Nanobody side chains against a gamma-glutamylcyclotransferase

A surface that mixes oily and charged side chains poses a double problem: a binder must cover the hydrocarbon without stranding a charge away from water. This site, on a gamma-glutamylcyclotransferase from Planctomycetota, sets leucines and an isoleucine among glutamates and arginines, on helices and neighbouring loops. All structures and binding effects here, however plausible, are computed rather than measured.

Target sequence: MKPLLAVYGLLRRGERLSGILRESRLLETTTLPGFDLYDLGDYPAAVPGTGGITVEVYELPGDSLLALLDEAEGVHEVPPLYRRERVGEWHLYLYARPLVGSPRIPSGDWLA

Starting nanobody: EVQLVESGGGLVQAGGSLRLSCVASGITISGNLLAWYRQPPGNERDWVATIIGDSTFYADSVKGRFTVSRDNAKNTLYLQMNSLEPEDTATYYCWDKRYFIWGQGTLVTVSS

Predicted starting complex, target first:
């Protein structure tokens, strides 16, 4: 089964890291409830919460790409920059550091 | 303190080659997501190539002609550009995701 990844920030279409997903298949764009989105200036942070975030869901070609994305998202840093979680069948990168003074994005949509 | 400096740009005839360098100081680039972007005259900055560890990703317009690489011992990112076309004329920038910094850019002009 190919892994599914929900992306909400720099990996979204037209964003700075979207080229990493060029061989992945976009399945849908939708709102994922239970998360809040914050503006870190250069990139967003999603954390558990009461709102919703706009995600693009991609089917990745395999687990090797997911491992590369873990490196790119600082999953193995101490402390991690992001942690990768499962939400249903979807992988999702959640921000793992403190949100010191960062403003909330009320729409939950990095591109809006 | 933290700095990326591009070099190697210049004037080249169509079909020629150039190698760009991006030297990092104040940071170590090993393991980082590093990328090349280019800004054609009067246009927005476009993605060219990304390297994560030893894995590389390319825009369709440069695939097969450009090669991104990294020399961790010299703390340097490279872009080997072959079979250059006039459409490759742009200022080329390197970018480091971990520190969210850009270099100053190096101009490449490809004449017909």
């Amino acid at each position: 089964m190919k892994p599914l990844l929900a992306v909400y920030g720099l990996l979204r279409r037209g964003e700075r890291l979207s080229g990493i997903l060029r061989e992945s298949r976009l399945l849908e764009t939708t709102t994922l409830p239970g998360f809040d989105l914050y503006d870190l200036g250069d990139y967003p942070a999603a954390v558990p919460g009461t709102g919703g975030i706009t995600v693009e869901v991609y089917e990745l070609p395999g687990d090797s790409l997911l491992a590369l994305l873990d490196e790119a998202e600082g999953v193995h840093e101490v402390p991690p920059l992001y942690r990768r979680e499962r939400v249903g069948e979807w992988h999702l990168y959640l921000y793992a550091r403190p949100l010191v003074g960062s403003p909330r994005i009320p729409s939950g949509d990095w591109l809006a | 303190e933290v700095q990326l400096v591009e070099s190697g740009g210049g004037l080249v005839q169509a079909g020629g080659s150039l190698r760009l360098s991006c030297v990092a100081s104040g940071i170590t680039i090993s393991g980082n997501l590093l990328a090349w972007y280019r800004q054609p005259p009067g246009n927005e900055r476009d993605w060219v190539a990304t390297i994560i560890g030893d894995s590389t990703f390319y825009a369709d317009s440069v695939k097969g002609r450009f090669t991104v690489s990294r020399d961790n011992a010299k703390n340097t990112l490279y872009l080997q550009m072959n079979s250059l076309e006039p459409e490759d004329t742009a200022t080329y920038y390197c970018w480091d995701k971990r520190y969210f910094i850009w270099g100053q850019g190096t101009l490449v002009t490809v004449s017909s």

Residues are numbered sequentially along each chain, without an antibody numbering scheme. Every edit is in the binder, and each trial is compared with the baseline, the best design so far.

Trial 1, p.Tyr58Gly + p.Lys97Arg + p.Phe100Ile, is predicted to bind more weakly. In the starting binder, the backbone of CDR2 residue Tyr58 hydrogen-bonds to target Arg22. In CDR3, Lys97 lies against target Leu17, hydrogen-bonds to the Ala72 backbone and pairs with Glu73, while Phe100 rests on target Leu10, Asp42 and Tyr43. The variant cannot be placed reliably, so its contacts are unknown and no single edit can be blamed.

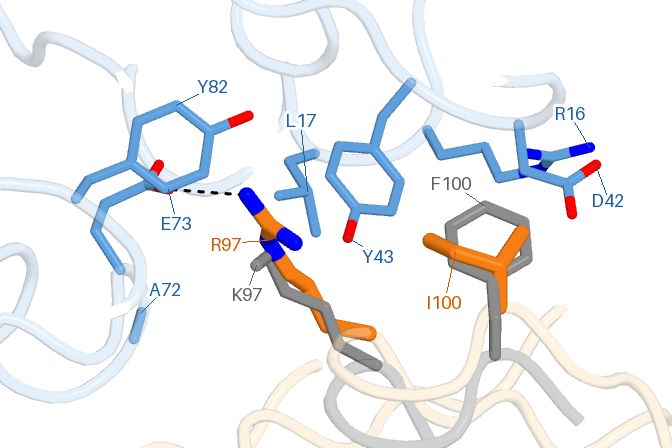
The edits p.Lys97Arg + p.Phe100Ile near target Leu17, Asp42, Tyr43 and Glu73, with old side chains gray, new ones orange and target residues blue. The close-ups each come from a single predicted structure, whose polar contacts are dashed; the text follows the consensus of the predictions, so the two can differ.

In trial 2, p.Phe100Tyr is expected to hurt. It adds only a hydroxyl to the ring that meets target Leu10, Asp42 and Tyr43. That group may lack room or a partner, but the variant's position is too uncertain to tell.

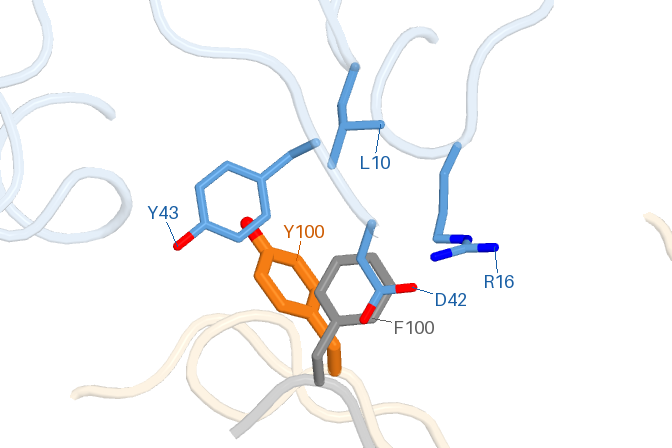
The edit p.Phe100Tyr with target Leu10, Arg16, Asp42 and Tyr43.

Trial 3 makes p.Ile52Ala + p.Ser55Tyr and is predicted to bind much more weakly. In CDR2, Ile52 covers target Ile20 and Ala72, and Ser55 touches target Leu68. Shrinking the first could leave a gap and enlarging the second could crowd the helix, though no dependable model of the complex emerges to test either idea.

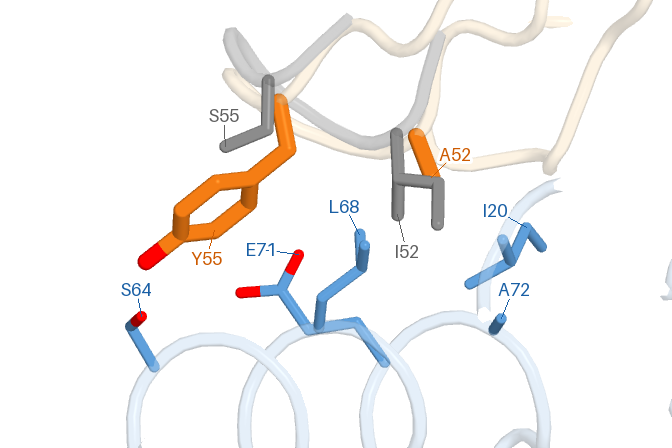
The edits p.Ile52Ala + p.Ser55Tyr with target Ile20, Leu68 and Ala72.

The combination p.Ile52Met + p.Tyr58Ser + p.Lys97Phe, trial 4, is expected to hurt badly. Methionine reshapes the side chain facing target Ile20, serine removes a ring from CDR2, and phenylalanine cannot form lysine's salt bridge to target Glu73. With the binding geometry unresolved, the cause stays open.

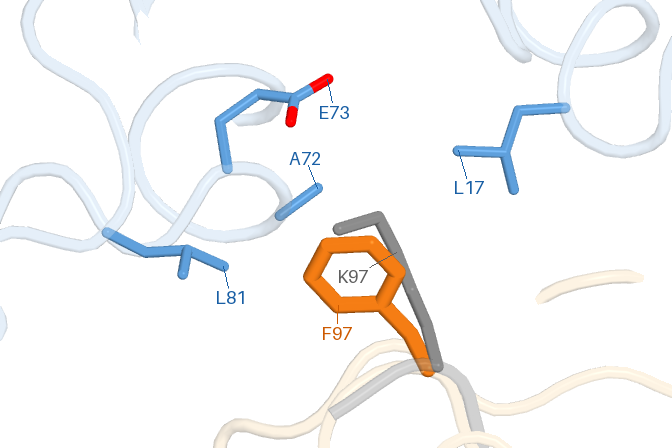
The edit p.Lys97Phe, laid onto the earlier design's pose, with target Leu17, Ala72 and Glu73.

For trial 5, p.Ser55Gly + p.Lys97Ala + p.Arg98Ala, the prediction is weaker binding. The alanines remove the CDR3 charges that pair with target Glu73 and Glu77, and glycine removes the side chain beside target Leu68. Lost charge pairing is a plausible cost, but this variant also lacks a trustworthy placement.

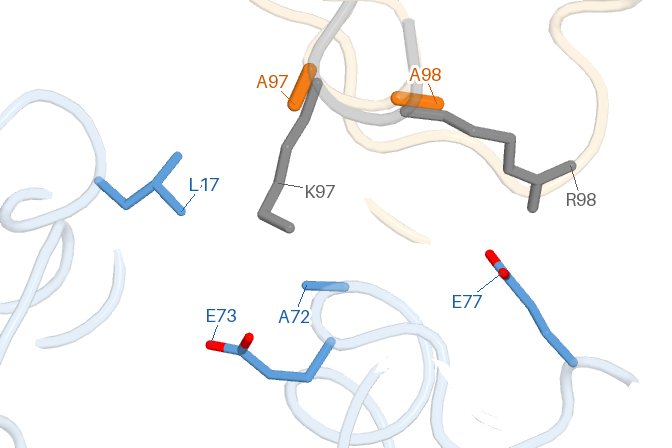
The edits p.Lys97Ala + p.Arg98Ala with target Leu17, Ala72, Glu73 and Glu77.

Trial 6, p.Leu33Phe + p.Tyr58Lys + p.Lys97Arg, is predicted to bind far more weakly. Leu33 in CDR1 and Lys97 both touch target Leu17 and Ala72, so enlarging them together might overfill that spot. The new contacts, including any from binder Lys58, cannot be established.

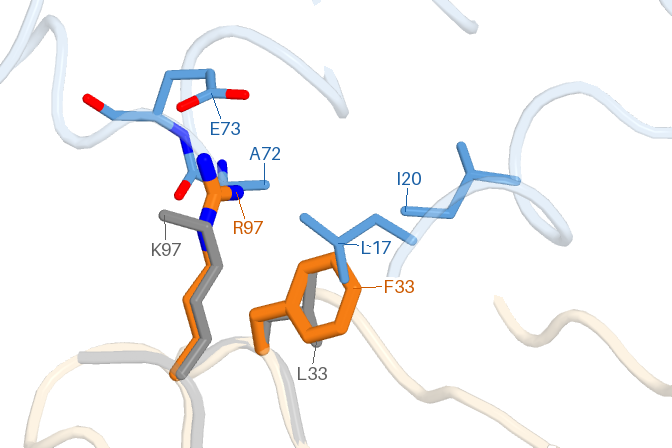
The edits p.Leu33Phe + p.Lys97Arg, laid onto the earlier design's pose, with target Leu17, Ile20, Ala72 and Glu73.

In trial 7, p.Gly53Leu is predicted to bind much more tightly. The CDR2 glycine has no lasting contact with the target, whereas leucine lies against Leu68 and Glu71 on a target helix. It probably shields exposed hydrocarbon, which even glutamate offers along its stem. This design becomes the baseline.

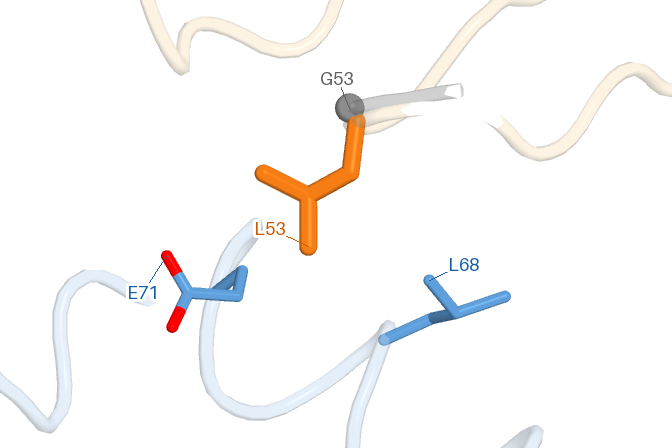
The edit p.Gly53Leu with target Leu68 and Glu71.

Trial 8 brings p.Arg98Pro + p.Phe100Met, which is expected to hurt considerably. Proline gives up the salt bridge to target Glu77 and only grazes Tyr43 and Leu81. Methionine keeps phenylalanine's contacts with target Asp42 and Tyr43 but trades Arg16 for Leu40. Binder Trp95 and Lys97 pick up contacts, while Leu53 leaves target Leu68. The lost charge, the lost ring and proline's backbone constraint could each contribute. The baseline stands.

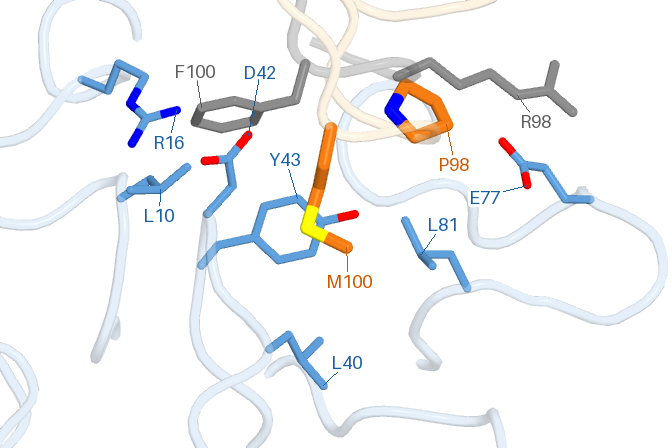
The edits p.Arg98Pro + p.Phe100Met with target Arg16, Leu40, Asp42, Tyr43, Glu77 and Leu81.

Trial 9, p.Ile29Phe + p.Gly31Arg + p.Lys97Tyr, is expected to help. In CDR1, position 29 makes no stable target contact before or after, but Arg31 forms a salt bridge to target Glu71 that glycine could not. Tyr97 gives up lysine's salt bridge and its bond to the target backbone. In exchange it spreads over target Leu10, Leu17, Ala72 and Glu73 and hydrogen-bonds to Glu73. This trial cannot divide the credit, and all three edits enter the baseline.

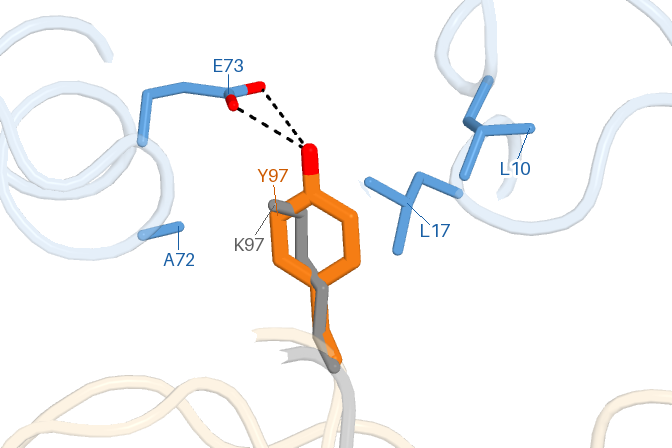
The edit p.Lys97Tyr with target Leu10, Leu17, Ala72 and Glu73.

With p.Arg31Asn + p.Ile52Tyr, trial 10 is predicted to bind much more weakly. Neutral asparagine cannot keep the salt bridge to target Glu71, and tyrosine may be too bulky where Ile52 now meets target Leu68. Both explanations are tentative because the variant has no convincing placement.

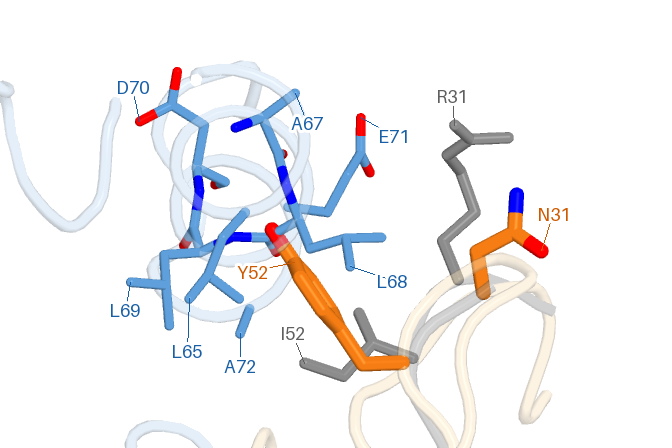
The edits p.Arg31Asn + p.Ile52Tyr, laid onto the earlier design's pose, with target Leu65, Leu68, Glu71 and Ala72.

Trial 11, p.Arg31Gly + p.Leu53Ser + p.Tyr97Lys, is expected to hurt greatly. Binder Gly31 and Ser53 only brush target Glu71, so the salt bridge there and leucine's cover of Leu68 are gone. Lys97 resumes its original bonds to target Ala72 and Glu73 but does not reach Leu10. Added contact between binder Arg98 and target Glu77 apparently cannot compensate.

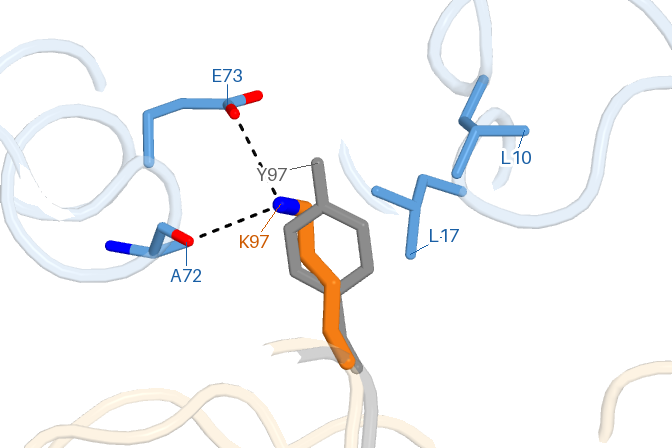
The edit p.Tyr97Lys with target Leu10, Leu17, Ala72 and Glu73.

The single edit p.Tyr97Phe, trial 12, is predicted to bind far more weakly. The ring still touches target Leu10 and Leu17, but it loses the hydrogen bond to Glu73 and its packing against Ala72 and Glu73. Since only the hydroxyl is removed, that group likely both satisfies the carboxylate and holds the ring in place.

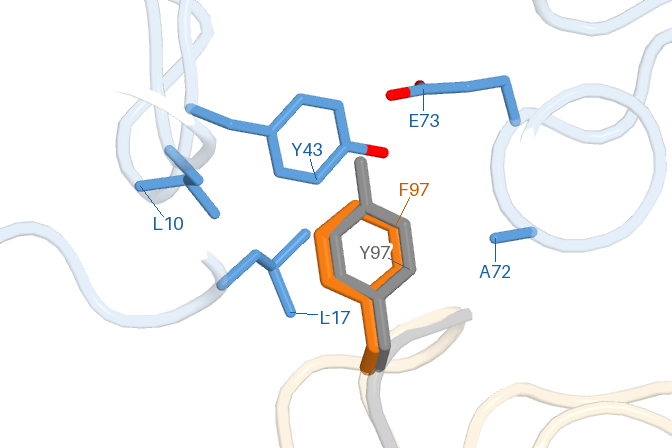
The edit p.Tyr97Phe with target Leu10, Leu17, Ala72 and Glu73.

In trial 13, p.Arg31Gly + p.Tyr97Lys is expected to hurt. The salt bridge to target Glu71 disappears, and lysine again replaces tyrosine's broad packing with a narrower contact and a charge pair at target Glu73. Binder Phe29 remains, suggesting that trial 9's gain comes from Arg31, Tyr97 or both. The loss is milder than in trial 11, which differs only at binder position 53, further evidence for leucine there.

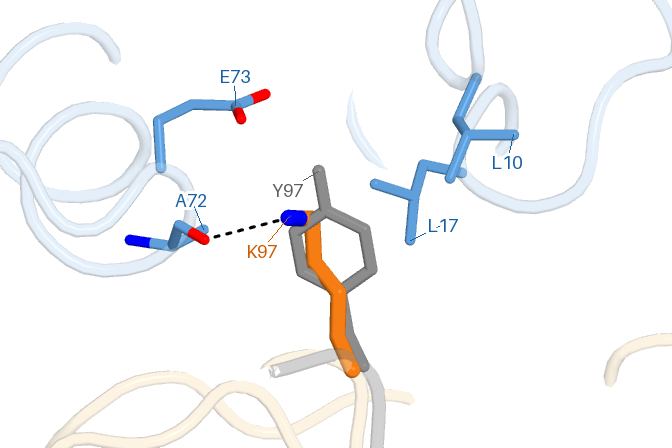
The edit p.Tyr97Lys with target Leu10, Leu17, Ala72 and Glu73.

Trial 14 makes p.Phe57Met and is predicted to bind more weakly. The CDR2 phenylalanine spans target Ile20 and Leu65, while methionine reaches only Ile20, and binder Thr50 loses its own contact with that residue. A broad, rigid ring seems to fill this nonpolar patch better than a flexible chain.

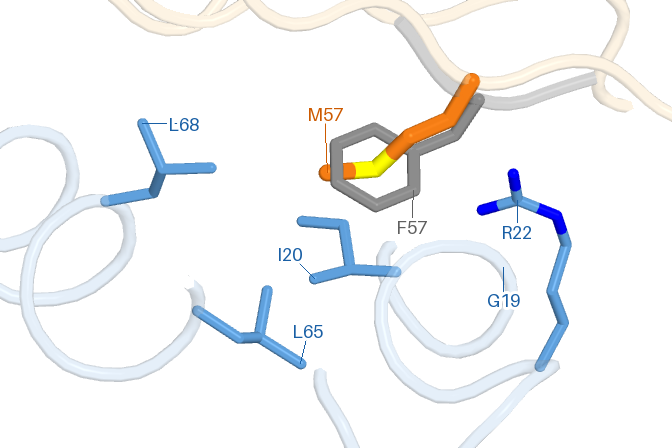
The edit p.Phe57Met with target Ile20, Leu65 and Leu68.

For trial 15, p.Ser55Asn + p.Tyr97Arg, much weaker binding is predicted. Asparagine touches target Leu68 as serine does. Arginine pairs with target Glu73 but loses tyrosine's packing, including that on Leu10 and Leu17. Elsewhere, binder Thr50 and Leu53 lose nonpolar contacts, and Arg98 shifts its packing from target Leu81 to Glu77. A charge at position 97 appears not to replace the ring, although Asn55 may share the blame.

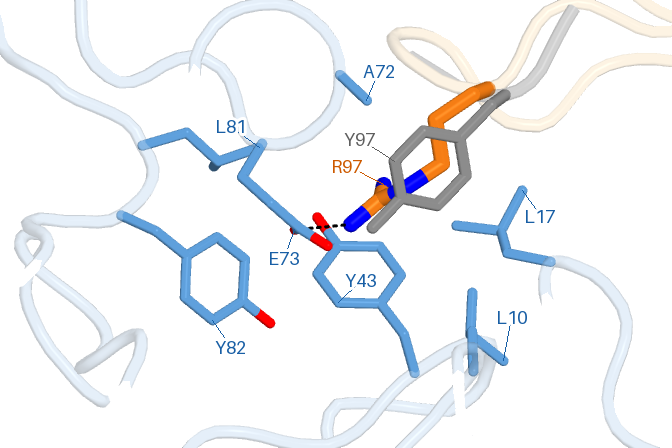
The edit p.Tyr97Arg with target Leu10, Leu17, Ala72 and Glu73.

Trial 16, p.Ser55Gly + p.Tyr58His, is predicted to bind more tightly. Glycine keeps only a trace of serine's contact with target Leu68, and histidine, like the tyrosine in this baseline, hardly reaches target Arg22. Binder Ile52 gains contact with target Ala72. Glycine may let CDR2 settle differently, but the contacts do not clearly explain the gain, and Gly55 also appears in the unfavorable combination of trial 5. Both edits join the baseline.

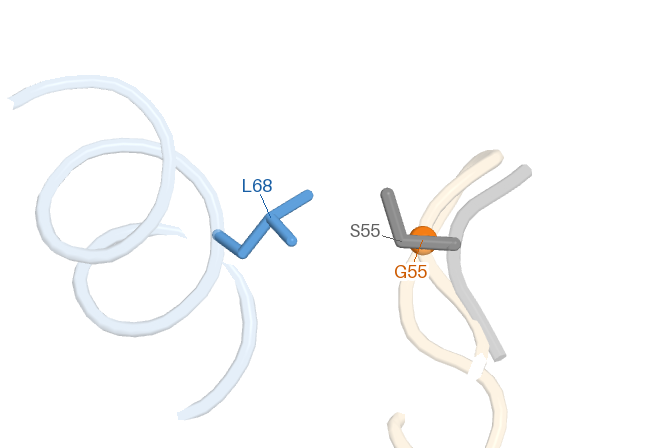
The edit p.Ser55Gly with target Leu68.

In trial 17, p.Gly55Ser + p.Tyr97Ile + p.Phe100His is expected to hurt severely. Serine regains contact with target Leu68. Isoleucine keeps only target Leu17 and cannot hydrogen-bond to Glu73, while histidine holds target Asp42 and Tyr43 but loses Leu10 and Arg16. Binder Ile52 moves from target Ala72 to Ile20, and Arg31 loses packing on target Glu71. Thinner CDR3 coverage is a likely cause, though the edits are not separated.

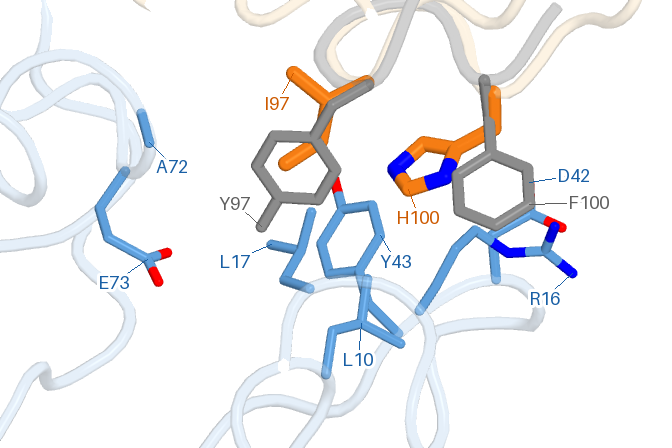
The edits p.Tyr97Ile + p.Phe100His with target Leu10, Arg16, Leu17, Asp42, Tyr43 and Glu73.

The best design overall is that of trial 16, carrying p.Ile29Phe + p.Gly31Arg + p.Gly53Leu + p.Ser55Gly + p.Tyr58His + p.Lys97Tyr. It is predicted to bind much more tightly than the start, with a confidently modelled interface.

Final nanobody: EVQLVESGGGLVQAGGSLRLSCVASGITFSRNLLAWYRQPPGNERDWVATIILDGTFHADSVKGRFTVSRDNAKNTLYLQMNSLEPEDTATYYCWDYRYFIWGQGTLVTVSS

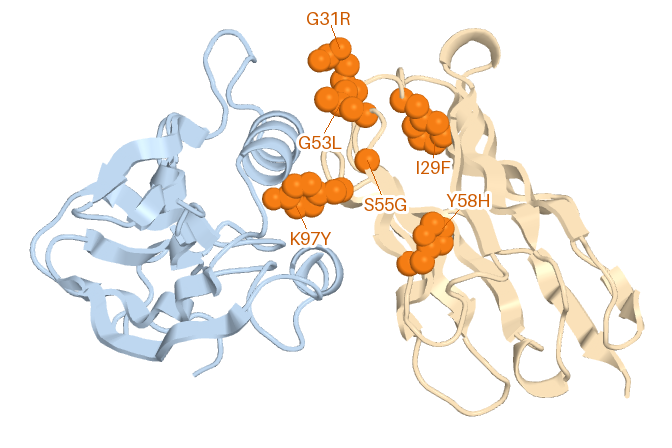
The whole final complex, with the target pale blue, the binder pale orange and side chains that differ from the start as orange spheres.

Against this target, the predictions favor broad nonpolar coverage with well-placed polar partners. Single edits give the clearest support: leucine at binder position 53 against target Leu68 and Glu71, phenylalanine at 57 across target Ile20 and Leu65, tyrosine at 97 covering target Leu10 and Leu17 while bonding to Glu73, and phenylalanine rather than tyrosine at 100 beside target Asp42 and Tyr43.

Less directly, they favor keeping the aliphatic Leu33 and Ile52 of the binder, and its arginines at 31 and 98 opposite target Glu71 and Glu77. Binder Gly55 and His58 are supported only as a pair, and Phe29 has no evident interface role. The binder's Tyr37, Trp95 and Trp102 meet target Arg16, its Trp47 and Asp60 meet Arg22, and its Lys63 pairs with Glu23, though no trial edits them.

The predictions argue against shrinking binder Leu53, trading the ring at 57 for a flexible chain, or adding a hydroxyl at 100. At position 97, they disfavor replacing tyrosine with a side chain that offers only charge or only hydrocarbon, probably because the target presents leucines and a carboxylate there side by side.